# Nanobody swaps against the helix and strand surface of ribosomal protein L7/L12

The surface this nanobody covered in the models combined helices, strand residues and the loops between them, with hydrophobic side chains bordered by charged ones. It belongs to 50S ribosomal protein L7/L12 from Oscillatoria sp. FACHB-1407, and the sequence used may be just one domain of that protein.

Target sequence: MERKLDLILEHLGIQLDATEFDVILAEVPPTHKISVIKTVRELTSLRLKDAKELVESAPVLLQTRSPLEKATTIKRHLEEAGAIVTITPHL

Starting nanobody: QVQLVESGGGLVQAGDSLRLSCAASGRISILNAMGWFRQAPGKERERVASIKLFGGDTDYADSVKGRFTISRDNAKRTLYLQMNTLKPEDTAVYYCAAVSRIRRDYWGQGTQVTVSS

Backbone model:
């Protein structure tokens, strides 16, 4: 019968506080702005004006307290469009 | 600036369904999350449901799981709460709320939901 890794780490005093993540749109190079806006609209269904305002606000927090898998998916789609995206632990 | 206006409250019977709407106006691009809260007389305001901008991540209070569904239509700038199988315990003023990326909260005026047995 296996112990959960998290339980073992807690008994050893190892910190387990990085379970939720923030996604930051750090930068959108001007040559990729239209592509990034399109991707933001696909991911959010925002109107063009709202998606443009969000993208133009970079550096900007896009989402907070997400599981790593979902944060990574958002980052991947936006980076495929040419954005620079940072994921940081939400402490 | 963001303004939130709720609608759709009213008096219904136990077991009925009701859909609340929240119209958002202003610079909604600064919002990262929206949600519904409720406050019954003499009780603290409690979170009912929340939804994030990307991916539609949702979260629900245990007391409403399986009966309520939060959704947002960002093209219409509208947040919804579908409330099914209503109980007298769901009677409260329901508030639309949003949180900006700079941690500023925005609140609507509230809409009364009354569920009679």
């Amino acid at each position: 019968m296996e112990r959960k890794l998290d339980l073992i780490l807690e008994h050893l005093g190892i910190q387990l506080d990085a379970t939720e993540f923030d996604v930051i749109l750090a930068e959108v190079p001007p040559t990729h702005k239209i592509s990034v806006i399109k991707t933001v609209r696909e991911l959010t269904s925002l109107r063009l004006k709202d998606a443009k305002e969000l993208v133009e606000s970079a550096p900007v927090l896009l989402q907070t307290r997400s599981p790593l898998e979902k944060a990574t998916t958002i980052k991947r789609h936006l980076e495929e469009a040419g954005a620079i995206v940072t994921i940081t632990p939400h402490l | 600036q963001v303004q939130l206006v709720e609608s759709g409250g009213g008096l219904v019977q136990a077991g009925d369904s009701l859909r609340l709407s929240c119209a958002a106006s202003g610079r909604i691009s600064i919002l990262n999350a929206m949600g519904w809260f409720r406050q019954a007389p003499g009780k603290e305001r409690e979170r009912v449901a929340s939804i994030k901008l990307f991916g539609g991540d949702t979260d629900y209070a245990d007391s409403v799981k399986g009966r309520f569904t939060i959704s947002r239509d960002n093209a219409k700038r509208t947040l919804y709460l579908q409330m099914n199988t209503l109980k007298p315990e769901d009677t409260a003023v329901y508030y639309c709320a949003a949180v900006s990326r700079i941690r500023r909260d925005y609140w609507g005026q509230g809409t009364q939901v009354t569920v009679s047995s």

Numbering runs sequentially along each chain and follows no antibody scheme. Nothing here was measured: the structures were computed, and every effect on binding reflects how a prediction model judged the interface.

At the start, the binder's CDR1 lay by target D50 and E53, CDR2 reached from target L43 to K70, and CDR3 touched target V60 and L61. Framework residues N74, A75 and R77 met the target's S45 to R47 loop and its neighbors. A script chose the swaps, applying each round to the best design so far, called the reference.

## Round 1: position 101

With R to T at position 101, in CDR3, predicted affinity was higher. Threonine rested against target V60 and L61 just as arginine had, and binder R27 gained a hydrogen bond to target S57. A short, uncharged side chain may sit more easily on this hydrophobic spot. T101 joined the reference.

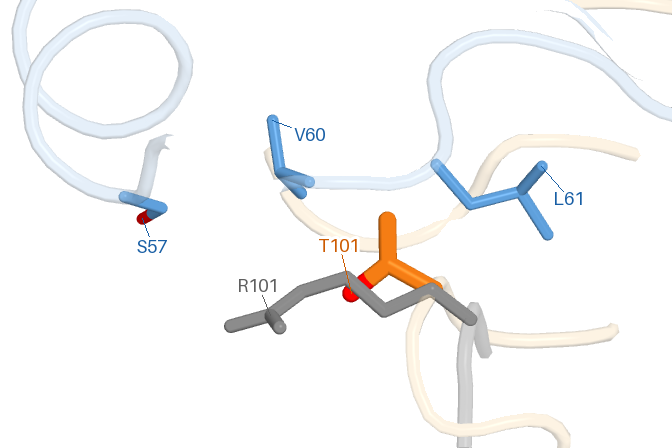
R to T at position 101, with the old side chain in gray, the new one in orange and target S57, V60 and L61 in blue. The close-ups each come from a single predicted structure, whose polar contacts are dashed; a bond that most other predictions lack is treated as absent in the text.

## Round 2: positions 32 and 52

N to L at position 32 (CDR1) and K to Y at position 52 (CDR2) together came out ahead in the prediction. Asparagine had only grazed target L61 through T64, whereas leucine settled against L61 and L62, a natural hydrophobic match. Tyrosine kept lysine's contact with target Q63 and its hydrogen bonding to the T64 and R65 backbone.

CDR1 contacts also shifted: binder I30 met target D50 and L54, binder I28 and S29 left D50, and R27 lost its new bond. Neither swap could be credited alone, and both were carried forward.

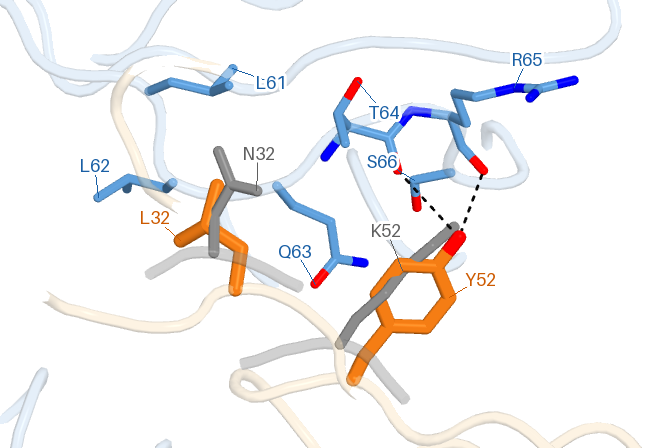
N to L at position 32 and K to Y at position 52, beside target L61 through S66.

## Round 3: positions 101 and 103

Pairing T to M at position 101 with R to H at position 103, both in CDR3, was predicted to destabilize the complex severely. The model found no reliable placement for the binder. In the reference, T101 touched target V60, while R103 lay against target L61 and formed a salt bridge with D22. Methionine may have been too long, or the mostly neutral histidine may have given up the bridge. The reference stayed.

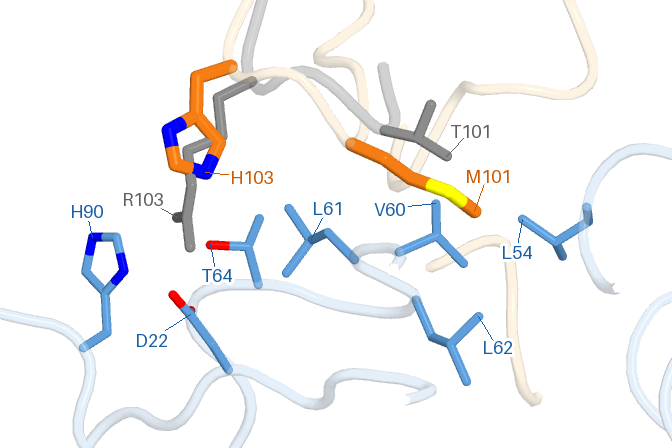
T to M at position 101 and R to H at position 103, overlaid on the reference pose near target D22, V60 and L61.

## Round 4: position 32

L to I at position 32 was expected to enhance affinity. Isoleucine held on to target L61 and L62 and added Q63, while binder T101 gained a backbone-to-backbone hydrogen bond with L61. Since the two side chains are equal in size, branching nearer the backbone probably gave a better fit. This became the reference.

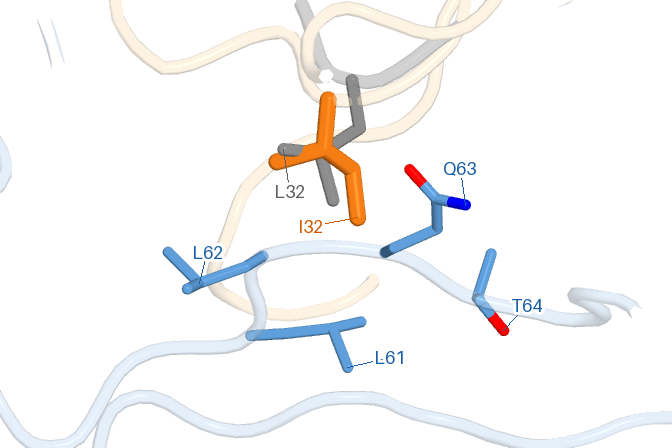
L to I at position 32, with target L61, L62, Q63 and T64.

## Round 5: position 54

Predicted affinity was far lower with F to D at position 54, in CDR2. The phenylalanine had nestled among target L43, T44, L54, L62 and I74, and with aspartate no dependable complex emerged. A small, charged group is likely a poor occupant for such a greasy pocket. F54 stayed.

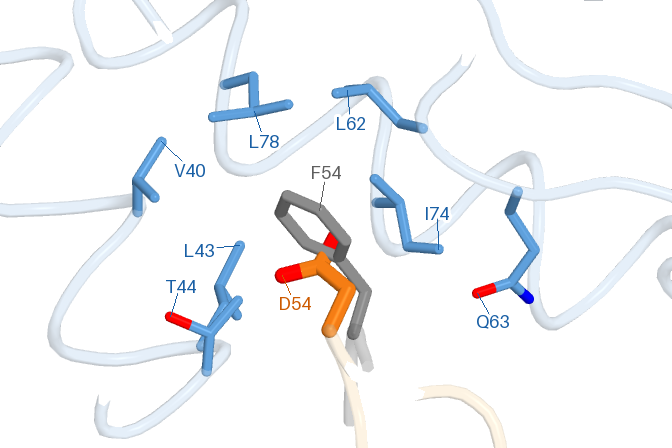
F to D at position 54, overlaid on the reference pose among target L43, T44, L62 and I74.

## Round 6: position 103

R to K at position 103 was expected to hurt binding badly. Lysine preserved both the salt bridge to target D22 and the contact with L61, though binder T101 lost its backbone bond to L61. The contacts hardly explain so large a drop, but positive charge alone did not appear sufficient. Arginine was retained.

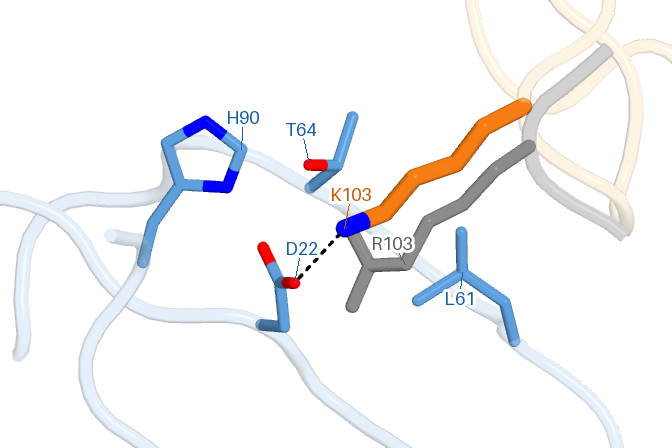
R to K at position 103, with target D22, L61, T64 and H90.

## Round 7: positions 52 and 55

Y to R at position 52 plus G to L at position 55, both in CDR2, left predicted affinity about the same. Arginine reproduced tyrosine's contacts with target Q63, T64 and R65. Leucine kept glycine's backbone bond to target L43 and reached T73 and I74, and binder R77 no longer sat close to the like-charged target R47. The swaps may have offset each other, or both may have mattered little. Neither was kept.

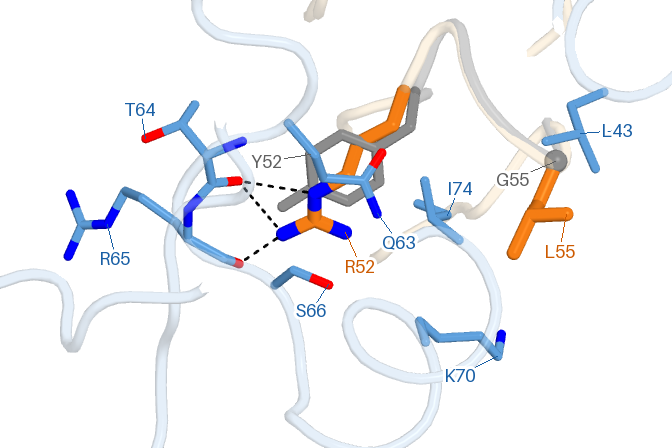
Y to R at position 52 and G to L at position 55, near target L43, Q63, T64, R65 and I74.

## Round 8: position 54

F to A at position 54 came out far behind in the prediction. Alanine made a backbone hydrogen bond to target Q63 but none of the ring's pocket contacts. Binder Y52 also lost its bond to target T64, and binder R77 its salt bridge with target D50. As alanine adds no charge, the pocket seems to need filling. The reference was unchanged.

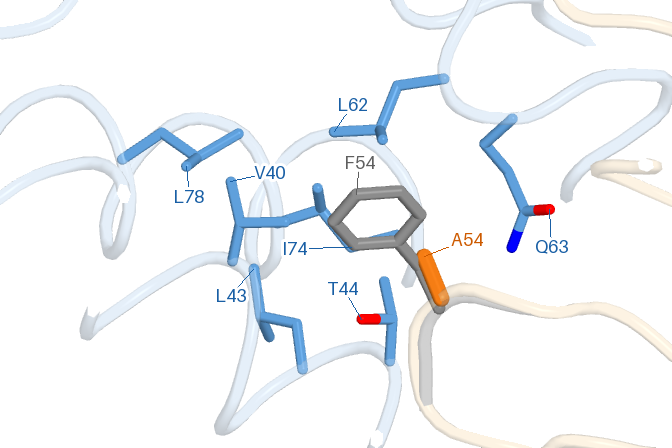
A close-up of F to A at position 54, with target L43, T44, L62, Q63 and I74.

## Round 9: position 101

T to L at position 101 was expected to reduce affinity sharply. Threonine had touched target V60 and bonded to the L61 backbone, but the leucine variant could not be placed with confidence. Hydrophobicity was evidently not enough. Along with the arginine and methionine results, this suggested a preference for a compact side chain, and T101 remained.

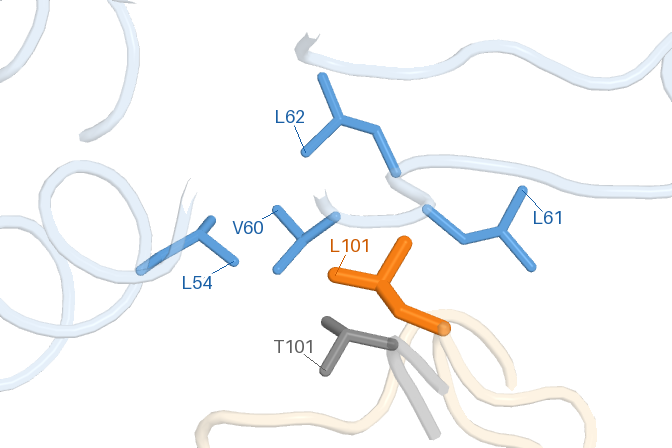
T to L at position 101, overlaid on the reference pose beside target V60, L61 and L62.

## Round 10: position 27

For R to H at position 27, in CDR1, predicted affinity was much lower, and the binding mode became uncertain. R27 had no persistent target contact in the reference, so the contacts offer no explanation. An effect on loop shape or overall charge is only a guess. The swap was dropped.

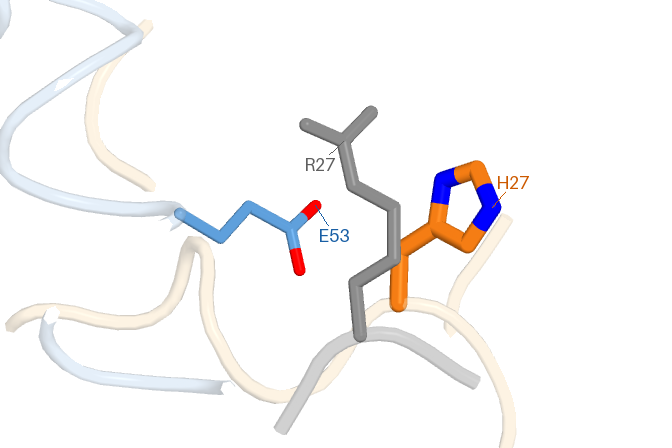
R to H at position 27, overlaid on the reference pose with target E53.

## Round 11: position 53

L to Y at position 53, in CDR2, was predicted to destabilize the complex strongly. Leucine had touched target T44 and L46, and tyrosine kept only L46. Binder G55 and T101 lost their backbone bonds to the target, and I32 lost target Q63. Binder R27, I28 and S29 gained contacts with target S57, D50 and E53, respectively, so the larger ring may have tilted the binder toward CDR1. L53 stayed.

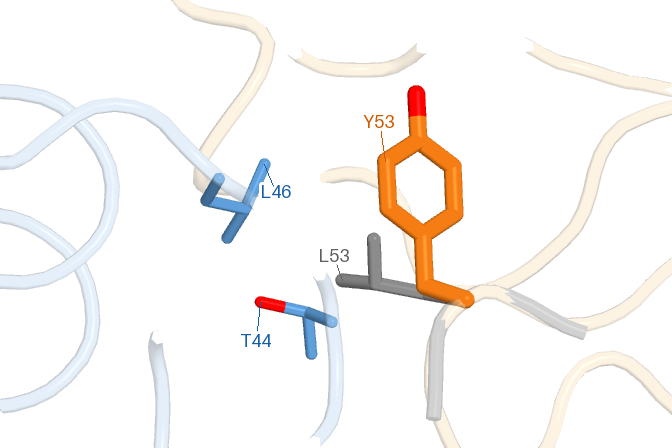
L to Y at position 53, next to target T44 and L46.

## Round 12: positions 29 and 52

Combining S to N at position 29 (CDR1) with Y to L at position 52 gave far lower predicted affinity. Serine had brushed target D50 and E53, while asparagine made no lasting contact. Leucine still touched target Q63 but lost the bonds to the T64 and R65 backbone, and binder T101 lost its bond to target L61.

Lysine, tyrosine and arginine at 52 can all donate side-chain hydrogen bonds, which leucine cannot. That is a plausible cause, though not an isolated one. Both swaps were discarded.

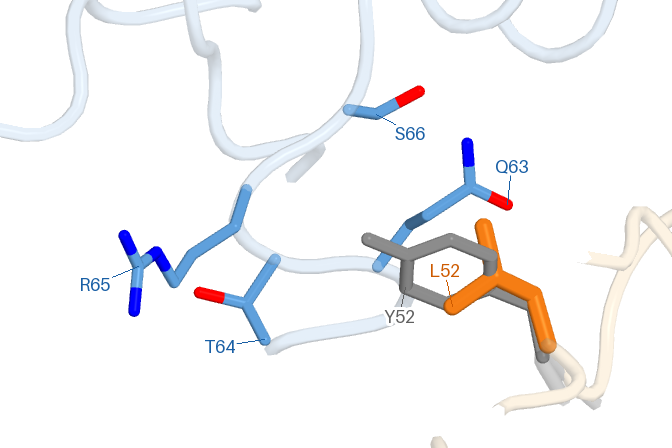
Y to L at position 52, with target Q63, T64, R65 and S66.

## Round 13: position 54

F to Y at position 54 was expected to hurt binding greatly. The added hydroxyl was enough to leave the model without a convincing pose. The pocket around target L43, L62 and I74 may lack the room or a polar partner for it, so the reference kept phenylalanine.

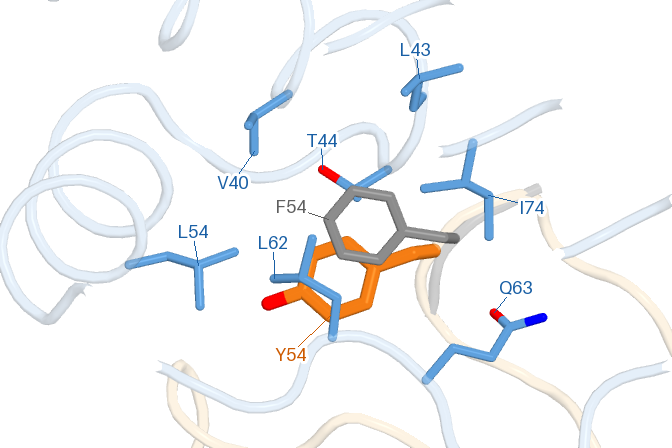
F to Y at position 54, overlaid on the reference pose among target L43, T44, L54, L62 and I74.

## Round 14: positions 29 and 103

S to R at position 29 with R to H at position 103 fell far behind in the prediction and gave no trustworthy placement. Arginine might seem suited to the acidic target D50 and E53, but it is much bulkier than serine. Histidine again put the salt bridge to target D22 at risk. Either swap could have been responsible, and neither went forward.

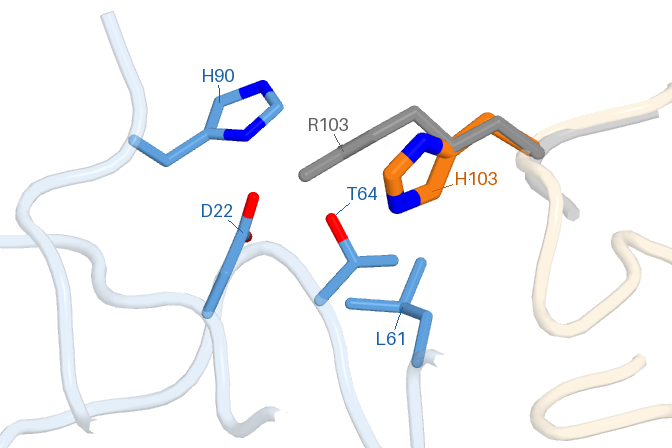
R to H at position 103, overlaid on the reference pose near target D22, L61 and T64.

## Round 15: positions 28 and 55

I to Y at position 28 (CDR1) together with G to L at position 55 made predicted affinity much higher. Isoleucine had lacked a stable contact, whereas tyrosine lay against target L46 and D50. Leucine replaced glycine's backbone bond with packing against target L43, T73 and I74, extending the hydrophobic area beside binder F54.

Binder S29 gained a hydrogen bond to target E53, binder D57 gained one to target Q63, and Y52 leaned on target T64. Meanwhile, binder L53 left target T44 and L46, and I32 left Q63. L55 had brought no net gain alongside R52 in round 7, which hints at a role for Y28 without isolating it. Both swaps entered the reference.

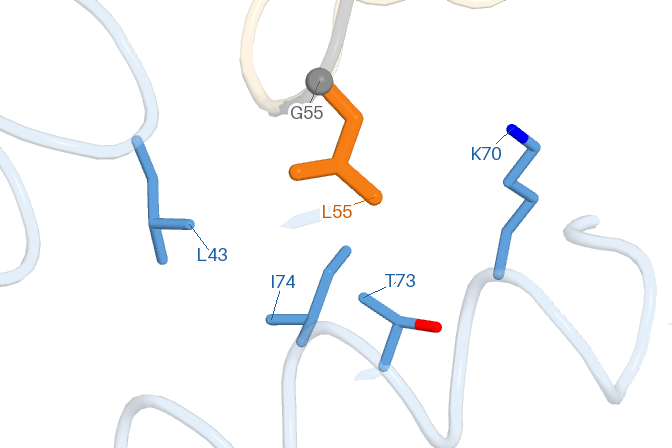
G to L at position 55, with target L43, K70, T73 and I74.

## Round 16: positions 32 and 54

I to W at position 32 and F to V at position 54 were jointly expected to reduce affinity steeply, with no well-defined complex. I32 had fitted against target L61, L62 and T64, and F54 against target L43, T44, L62, I74 and L78. Tryptophan may have crowded the first site, or valine underfilled the second. The reference stood.

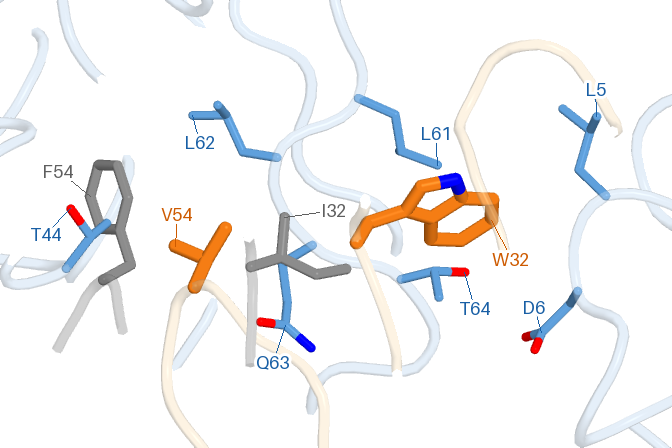
I to W at position 32 and F to V at position 54, near target T44 and L61 through T64.

## Round 17: position 55

L to K at position 55 was predicted to destabilize the complex heavily, leaving the binder's position unresolved. Leucine had covered target L43, T73 and I74. Lysine would bring a positive charge to that largely nonpolar patch, near target K70, which probably explains the loss. L55 was kept.

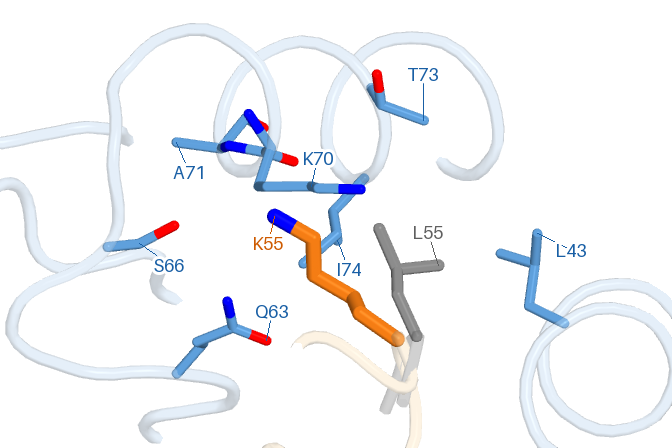
L to K at position 55, overlaid on the reference pose near target L43, K70, T73 and I74.

## What this target wants from a binder

The best design came from round 15 and carried Y28, I32, Y52, L55 and T101. Its interface was modelled with confidence, and it came out far ahead of the start in the prediction.

Final nanobody: QVQLVESGGGLVQAGDSLRLSCAASGRYSILIAMGWFRQAPGKERERVASIYLFLGDTDYADSVKGRFTISRDNAKRTLYLQMNTLKPEDTAVYYCAAVSTIRRDYWGQGTQVTVSS

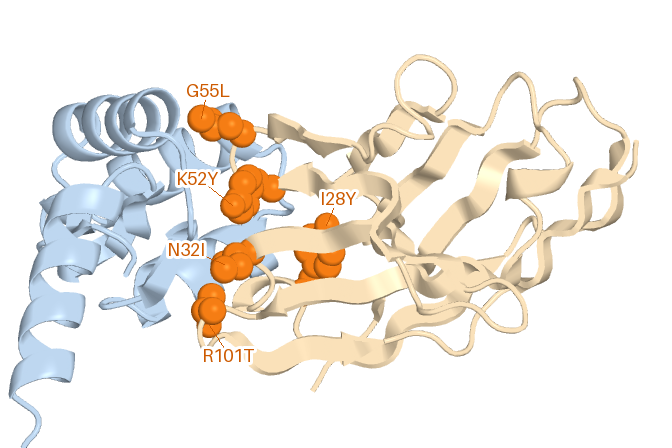
The final complex, with the target in pale blue, the binder in pale orange and the side chains that differ from the start as orange spheres.

The predictions favored a hydrophobic center: phenylalanine at binder position 54 in the pocket around target L43, L62 and I74, leucine beside it at 55, and isoleucine at 32 against target L61 and L62. Around that, they favored a hydrogen bond donor at 52 for the target T64 and R65 backbone, compact threonine at 101 by target V60, and arginine at 103 facing target D22. Tyrosine at 28 covered target L46 and D50, although its benefit, like that of L55, appeared only as part of a pair. The framework contacts from N74, A75 and R77 were present in both the starting and final models but were never tested by a swap.

The predictions argued against smaller or more polar residues at 54, lysine at 55 or 103, longer side chains at 101, tyrosine at 53 and histidine at 27. Even conservative swaps could be costly in these models, so matching the shape of each site appeared to matter along with matching its chemistry.